# Side-chain swaps in a nanobody against the ribonuclease P protein

Target, the ribonuclease P protein component from Pseudomonadota: MPGPAADAQTGHRPQGFPIRLRLTRAADFEAVFKQGRRSADRLFTVLYRPSGFEHSRLGMTTSAKRLRTAVARNRVRRQVRESFRQGGIRDLGLDIVVLVRETAATATNADIRSSLAGHWRRLQRDMLPQS

Starting nanobody: EVQLLESGGGLVQPGGSLRLSCAASGRTSDIYTIGWFRQAPGKGREFVATIFWGNGNAYYGDSVKGRFTISRDNSKNTAYLQMNSLRAEDTAVYYCAARGKSKWRESSDGKYDYWGQGTQVTVSS

Here is the predicted structure of the unmutated complex.
């Protein structure tokens, strides 16, 4: 199925992580760092705040100090993006920054997925009261 | 800050309908969600419904799904709770509550920052 009109260059082709779901501006990153709540485990620190947009946006930080190779950085980025798409948090209107910890470089993809799923459940519990 | 005032409560027969209103005033640009909670005598407070102010997405407690509808009118800074197919167990004081963007760092997980005084809904023959 082609992508929605919001990403005109992708018309009818499958798409990755569209710009509307990305946190890109320095000021928006700063707001999350300064005002965000925090969910942390061995692999990731997740910062999040309400933003007022229709959907959540994802930013992430990786550094060569923590993830030495481009292959390691790209693997983790891919896992974070995929987990974000599947995690049931896109409609919560959050600006989210994922800080990738050094331990993620040697974690399995299964461990990474499990960790991120746990973070998304914590964000959901914060935003949606239980009945 | 933000003030919330509920209205529209009253006495209604089983199977009947009632619409509650929650009028927000003060720093209303701070609001990012408005929700409804209810509390029957001697019971804990129960989540009823919430609406995200920016996108209109609505979420409901299991006991009211399919019967209640939350909506908003941003031009009047007002949220509404349409309650249909009312039952005796819906009898409670209904509270409007809001979460504020400026309170995000200070508040506890899942806590609403501003609360109305409540309006009584009684479902009785």
């Amino acid at each position: 199925m082609p992508g929605p009109a919001a990403d005109a260059q992708t018309g009818h082709r499958p798409q990755g992580f569209p710009i509307r779901l990305r946190l890109t501006r320095a000021a928006d990153f700063e707001a999350v760092f300064k005002q965000g709540r925090r969910s942390a485990d061995r692999l990731f620190t997740v910062l999040y705040r309400p933003s007022g947009f229709e959907h959540s946006r994802l930013g992430m930080t990786t550094s060569a100090k923590r993830l030495r190779t481009a292959v390691a950085r790209n693997r983790v980025r891919r896992q974070v993006r995929e987990s974000f798409r599947q995690g049931g948090i896109r409609d919560l209107g959050l600006d989210i920054v994922v800080l990738v910890r050094e331990t993620a470089a040697t974690a399995t993809n299964a461990d990474i997925r499990s960790s991120l799923a746990g973070h998304w459940r914590r964000l959901q519990r914060d935003m949606l009261p239980q009945s | 800050e933000v003030q919330l005032l509920e209205s529209g409560g009253g006495l209604v027969q089983p199977g009947g309908s009632l619409r509650l209103s929650c009028a927000a005033s003060g720093r209303t640009s701070d609001i990012y969600t408005i929700g409804w909670f209810r509390q029957a005598p001697g019971k804990g407070r129960e989540f009823v419904a919430t609406i995200f102010w920016g996108n209109g997405n609505a979420y409901y407690g299991d006991s009211v799904k399919g019967r209640f509808t939350i909506s908003r009118d941003n031009s009047k800074n007002t949220a509404y709770l349409q309650m249909n197919s009312l039952r005796a167990e819906d009898t409670a004081v209904y509270y409007c509550a809001a979460r504020g963007k400026s309170k995000w760092r200070e508040s506890s997980d899942g806590k609403y920052d501003y609360w109305g005084q409540g309006t009584q809904v009684t479902v009785s023959s």

The site combines a basic patch around target R37, a loop carrying acidic E54, and a largely nonpolar surface (L92, M127, L128, P129) bordered by D91 and D126. The binder meets it mainly through CDR2 and CDR3, and numbering is sequential along each chain. All structures, and all verdicts on binding, are computed rather than measured. Each variant is built on the incumbent, the best design so far.

## S108→P

Binder S108, in CDR3, only grazes target R37. S108→P is expected to leave binding about as is, and the starting design stays. Proline hydrogen-bonds to R37 through its backbone, with no evident benefit.

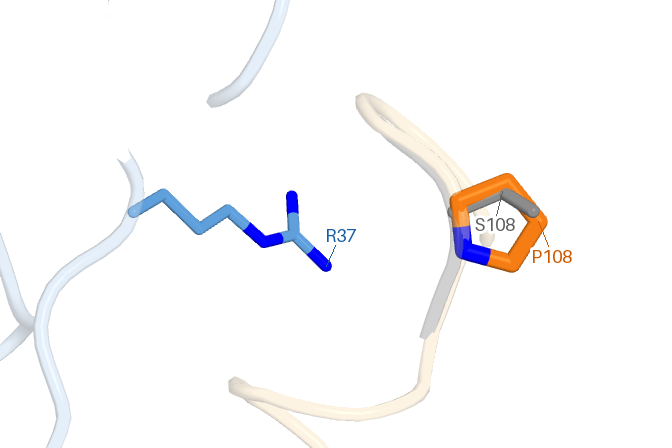
S108→P beside target R37, with the old side chain gray, the new one orange and target residues blue. Only one of the repeated predictions is pictured each time, with dashes for its possible hydrogen bonds; the description keeps to bonds found in a majority of the models.

## Y59→D

Binder Y59, in CDR2, rests against target L128. With aspartate here, predicted binding worsens sharply, and the swap is dropped. No reliable pose emerges, plausibly because a short, charged side chain cannot cover leucine as a ring does.

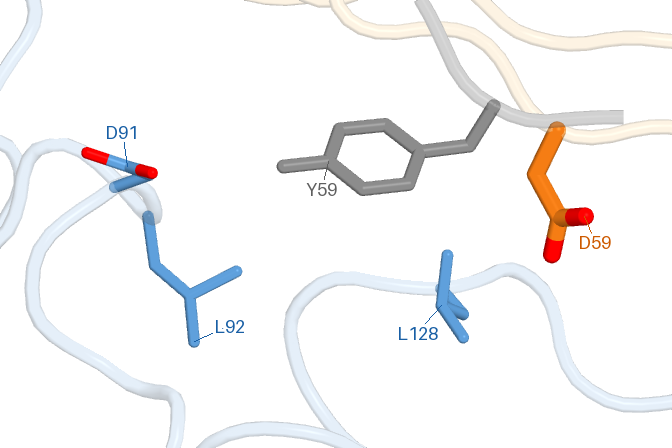
Y59→D with target D91, L92 and L128.

## S29→D + N57→K

Binder S29, in CDR1, has no lasting target contact, while N57, in CDR2, hydrogen-bonds to the backbone of target D91. Our calculations indicate that the pair favors complex formation, making this the incumbent. K57 forms a salt bridge with D91, binder Y32 gains a hydrogen bond to the target L92 backbone, and binder W104 reaches target L94. D29 still makes no steady contact, so lysine is the likelier contributor, though this variant cannot separate them.

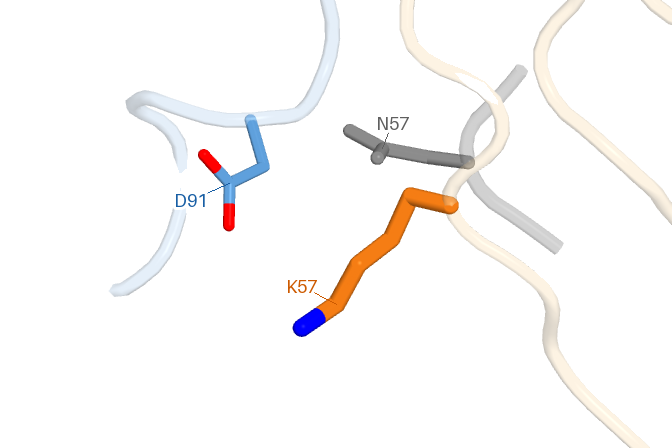
N57→K with target D91.

## F52→E

Binder F52, in CDR2, lies against target L92 and L128. The F52→E form is predicted to perform far worse than the incumbent and is discarded. The complex has no dependable pose. Burying a carboxylate among leucines, near acidic D91, is probably costly.

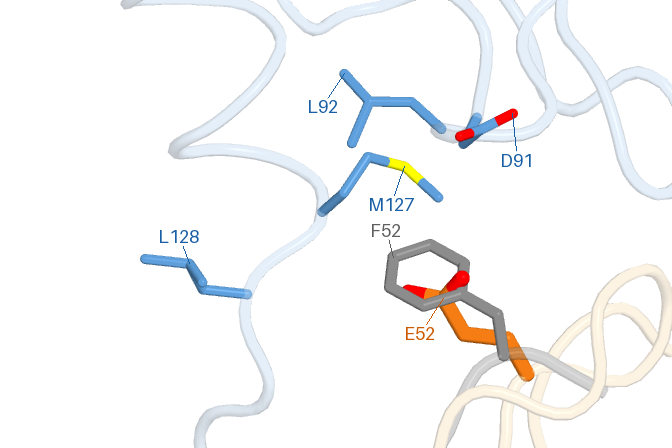
F52→E with target D91, L92, M127 and L128.

## S108→G

In the incumbent, binder S108 brushes target R37 and D126. Following S108→G, the binder should hold the target about as tightly, so serine stays. Like proline, glycine makes a backbone hydrogen bond to R37, suggesting that the side chain matters little.

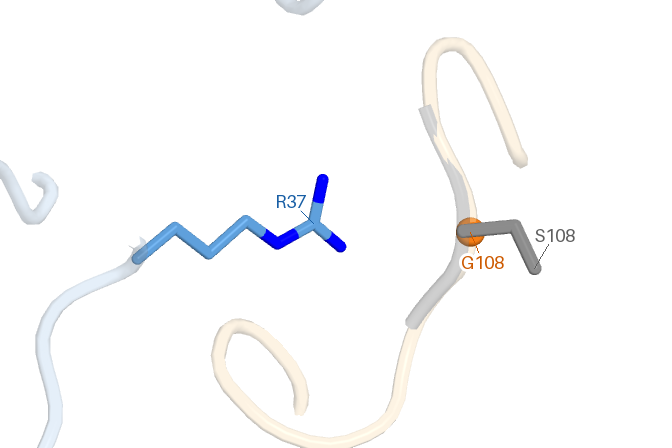
S108→G with target R37.

## N55→Q

Binder N55, in CDR2, sits against target E54 and hydrogen-bonds to the backbones of E54 and D91. N55→Q is expected to weaken binding and is not kept. Glutamine still touches E54 but retains only the D91 bond. Binder K101 also leaves target P50, and W104 leaves L94. The longer amide seems to fit poorly between the two target loops.

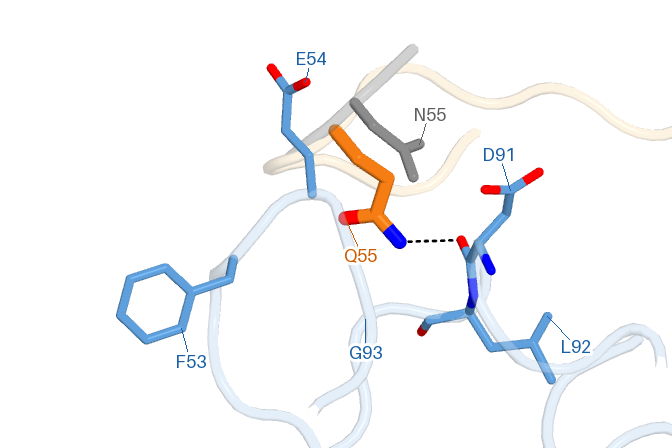
N55→Q with target F53, E54, D91, L92 and G93.

## N55→Q + S107→M

Binder N55 links the target E54 and D91 backbones, while the backbone of S107, in CDR3, bonds to target R37. With both swapped, predicted binding falls steeply, and the incumbent stands. Q55 again misses the E54 bond. M107 keeps its backbone bond, but binder D109 loses its salt bridge to R37 and its packing on target D126, and binder G110 loses a hydrogen bond to D126. Since N55→Q alone costs less, methionine probably adds to the damage by displacing CDR3.

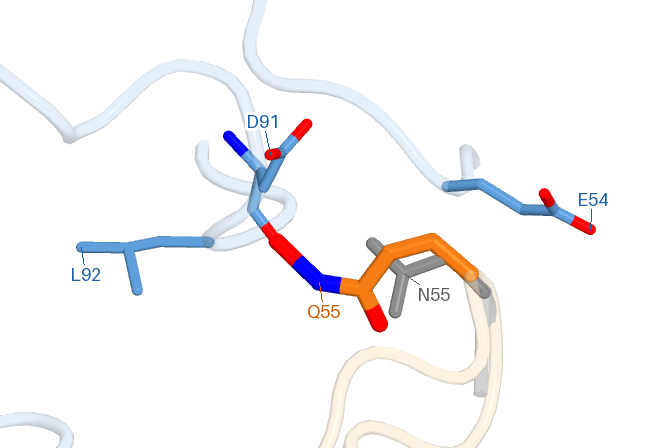
N55→Q, one of the paired swaps, with target E54, D91 and L92.

## S107→I

Binder S107, with its backbone bond to target R37, now changes alone. Our calculations indicate that isoleucine disfavors complex formation, so it is rejected. The R37 bond survives, but binder G110 no longer hydrogen-bonds to target D126. As with methionine, nonpolar bulk appears to disturb the neighboring loop.

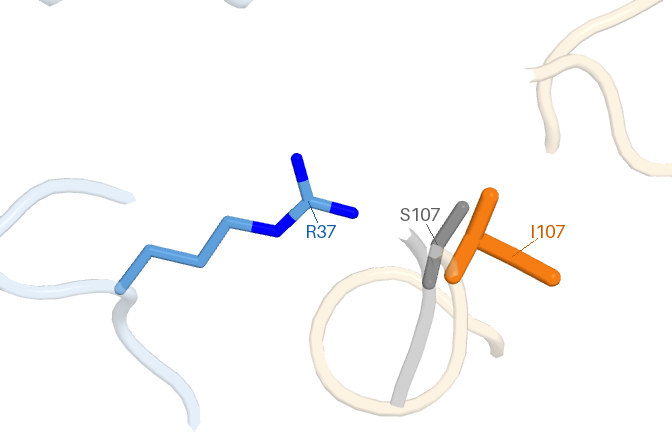
S107→I with target R37.

## K57→R

Binder K57 pairs with target D91. The K57→R form performs worse than the incumbent in the model, and lysine stays. Arginine keeps the salt bridge and packs against D91, but binder W104 loses target L94. Charge alone seems insufficient, and the broader guanidinium group may shift the fit.

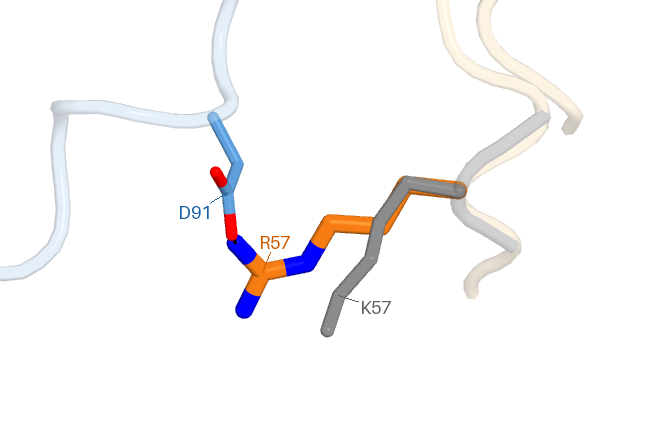
K57→R with target D91.

## G54→K

Binder G54, in CDR2, makes only glancing contact with target E54. Following G54→K, the binder is predicted to hold the target more tightly, and this becomes the incumbent. Lysine lies along target G52 and F53. No salt bridge to E54 appears, so the gain more likely reflects added surface contact.

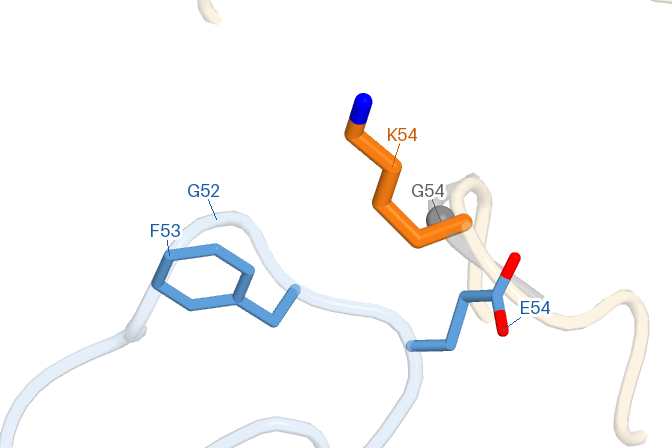
Binder G54→K with target G52, F53 and E54.

## Y112→F

Binder Y112, in CDR3, leans on target P129. Y112→F is expected to leave binding much the same and is not adopted. Phenylalanine keeps that contact, and binder W104 picks up target G36. The hydroxyl looks dispensable.

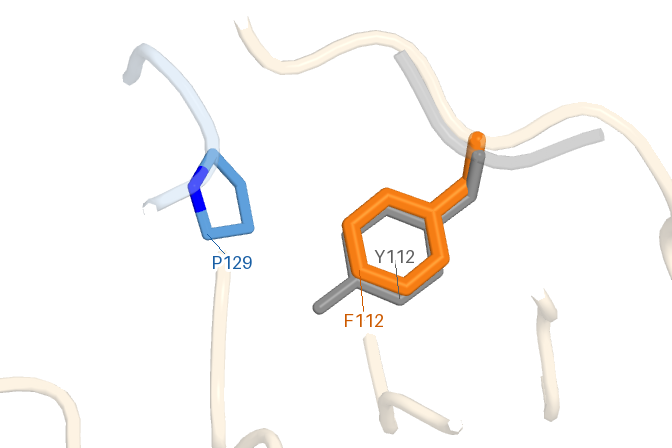
Y112→F with target P129.

## T50→I + N55→D

Binder T50, in CDR2, skims target L128 and P129, while N55 bonds to the target E54 and D91 backbones. Predicted binding worsens greatly, and neither swap is kept. I50 packs against L128 and P129, but D55 loses both hydrogen bonds, and binder K54 leaves target G52 and F53. Aspartate lacks the amide donor and brings negative charge between two acids. That is a plausible cause, although isoleucine may share the blame.

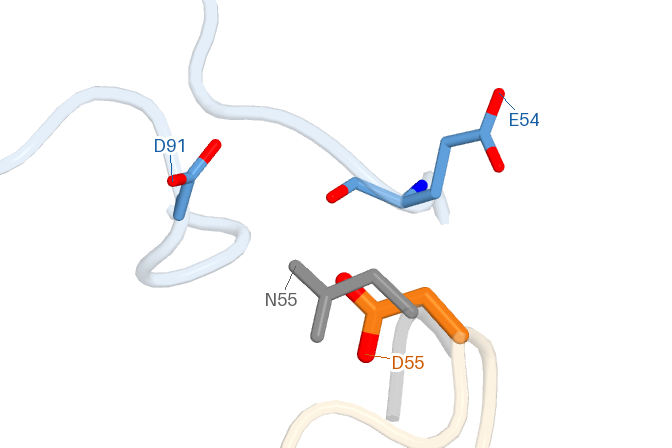
N55→D with target E54 and D91.

## K57→D

This swap reverses the charge of binder K57, the partner of target D91. Our calculations indicate that it strongly disfavors complex formation, so the incumbent remains. Like charges now face each other, and repulsion probably loosens the wider interface: binder Y32 loses its bond to target L92, binder F37 leaves target P129, and W104 leaves L94.

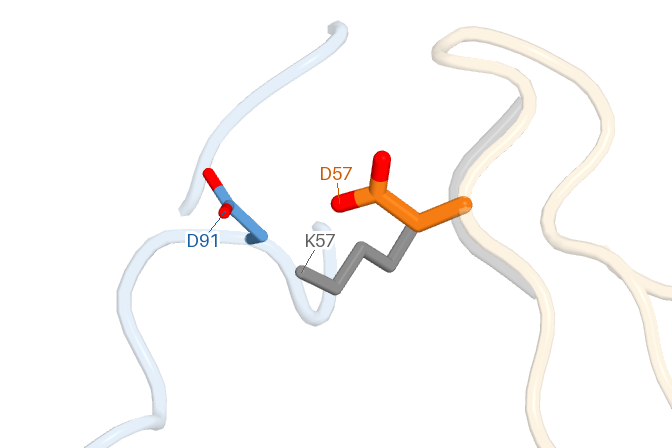
K57→D with target D91.

## N55→H + K101→Y

Binder N55 bridges the target E54 and D91 backbones, and K101, in CDR3, touches target P50. This form is predicted to perform worse than the incumbent and is set aside. Y101 keeps the P50 contact, whereas H55 touches E54 without either hydrogen bond. Those missing bonds fit the other results at position 55, but neither swap is isolated here.

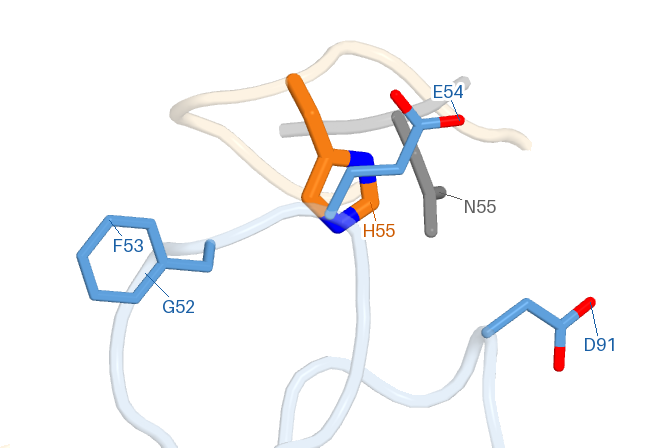
N55→H with target G52, F53, E54 and D91.

## K57→N

Binder K57, salt-bridged to target D91, reverts to its starting residue. Following K57→N, the binder is predicted to bind less tightly, so lysine is retained. Asparagine scarcely reaches D91. With D29 still present, this supports a contribution from lysine itself in the earlier pair.

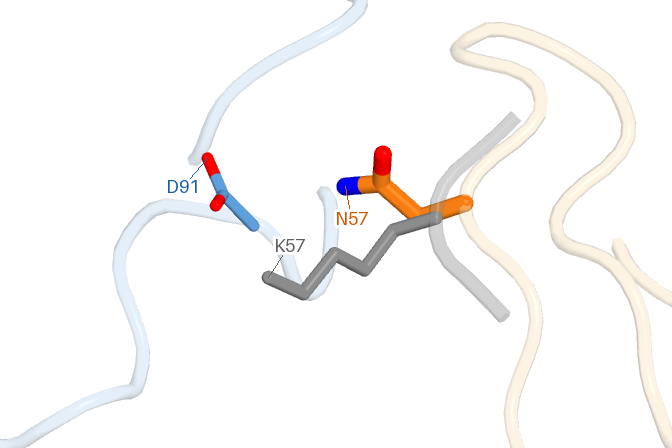
K57→N with target D91.

## D109→F

Binder D109, in CDR3, forms salt bridges with target R37 and R122 but also presses against like-charged D126. D109→F is expected to leave binding roughly unchanged, and aspartate stays. The ring packs on target R122, R125 and D126, while binder G110 loses its backbone-to-backbone bond with D126. New packing and relief from repulsion may offset the lost polar contacts.

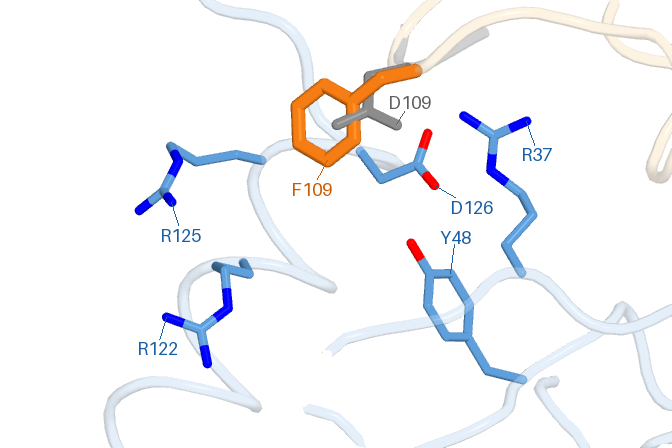
D109→F with target R37, Y48, R122, R125 and D126.

## F52→L

Binder F52 covers target L92 and L128. With leucine, predicted binding improves, and the variant becomes the incumbent. L52 contacts target L92 and M127. Binder Y32 gains target L94 and binder F47 gains L128, although W104 gives up M127. Unlike glutamate, leucine keeps the patch nonpolar, and its smaller size may let neighbors settle closer.

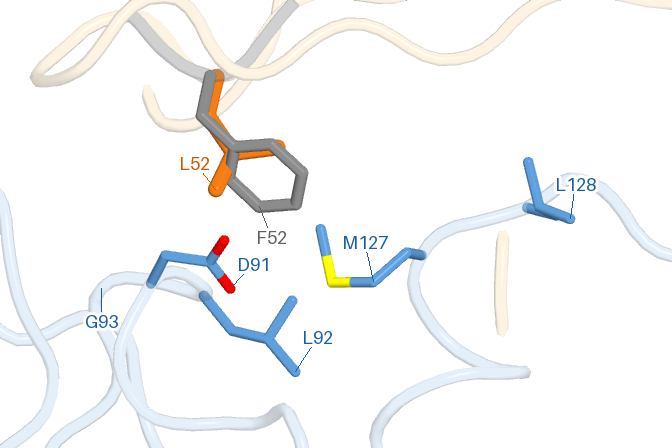
Binder F52→L with target D91, L92, G93, M127 and L128.

## What this target wants

The best design carries S29→D + F52→L + G54→K + N57→K. It has a confidently modelled interface and is predicted to bind far better than the start.

Final nanobody: EVQLLESGGGLVQPGGSLRLSCAASGRTDDIYTIGWFRQAPGKGREFVATILWKNGKAYYGDSVKGRFTISRDNSKNTAYLQMNSLRAEDTAVYYCAARGKSKWRESSDGKYDYWGQGTQVTVSS

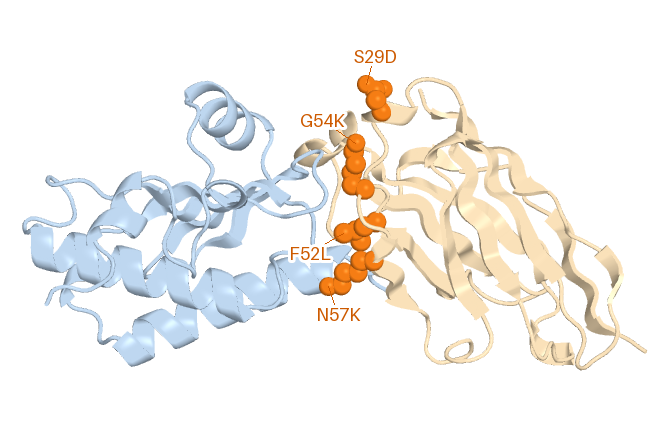
The final complex, with the target pale blue, the binder pale orange and changed side chains as orange spheres.

In CDR2, the predictions favor nonpolar cover for target L92, M127 and L128, with leucine at binder position 52 and tyrosine at 59. They also favor lysine at 57 opposite target D91, lysine at 54 along the target's G52–F53 loop, and asparagine at 55 to bond with the target E54 and D91 backbones.

In CDR3, binder W104 spans target G36, R37, Y48–P50 and L94, while binder R99 and G110 hold target D126. These residues were never swapped, so their importance is inferred from contacts alone. Small, polar serine is preferred at binder position 107, whereas 108, 109 and 112 tolerate the swaps tried.

The predictions argue against acidic side chains at binder positions 52, 57 and 59, and probably at 55. They also disfavor lengthening N55, replacing K57 even with arginine, and adding nonpolar bulk at 107.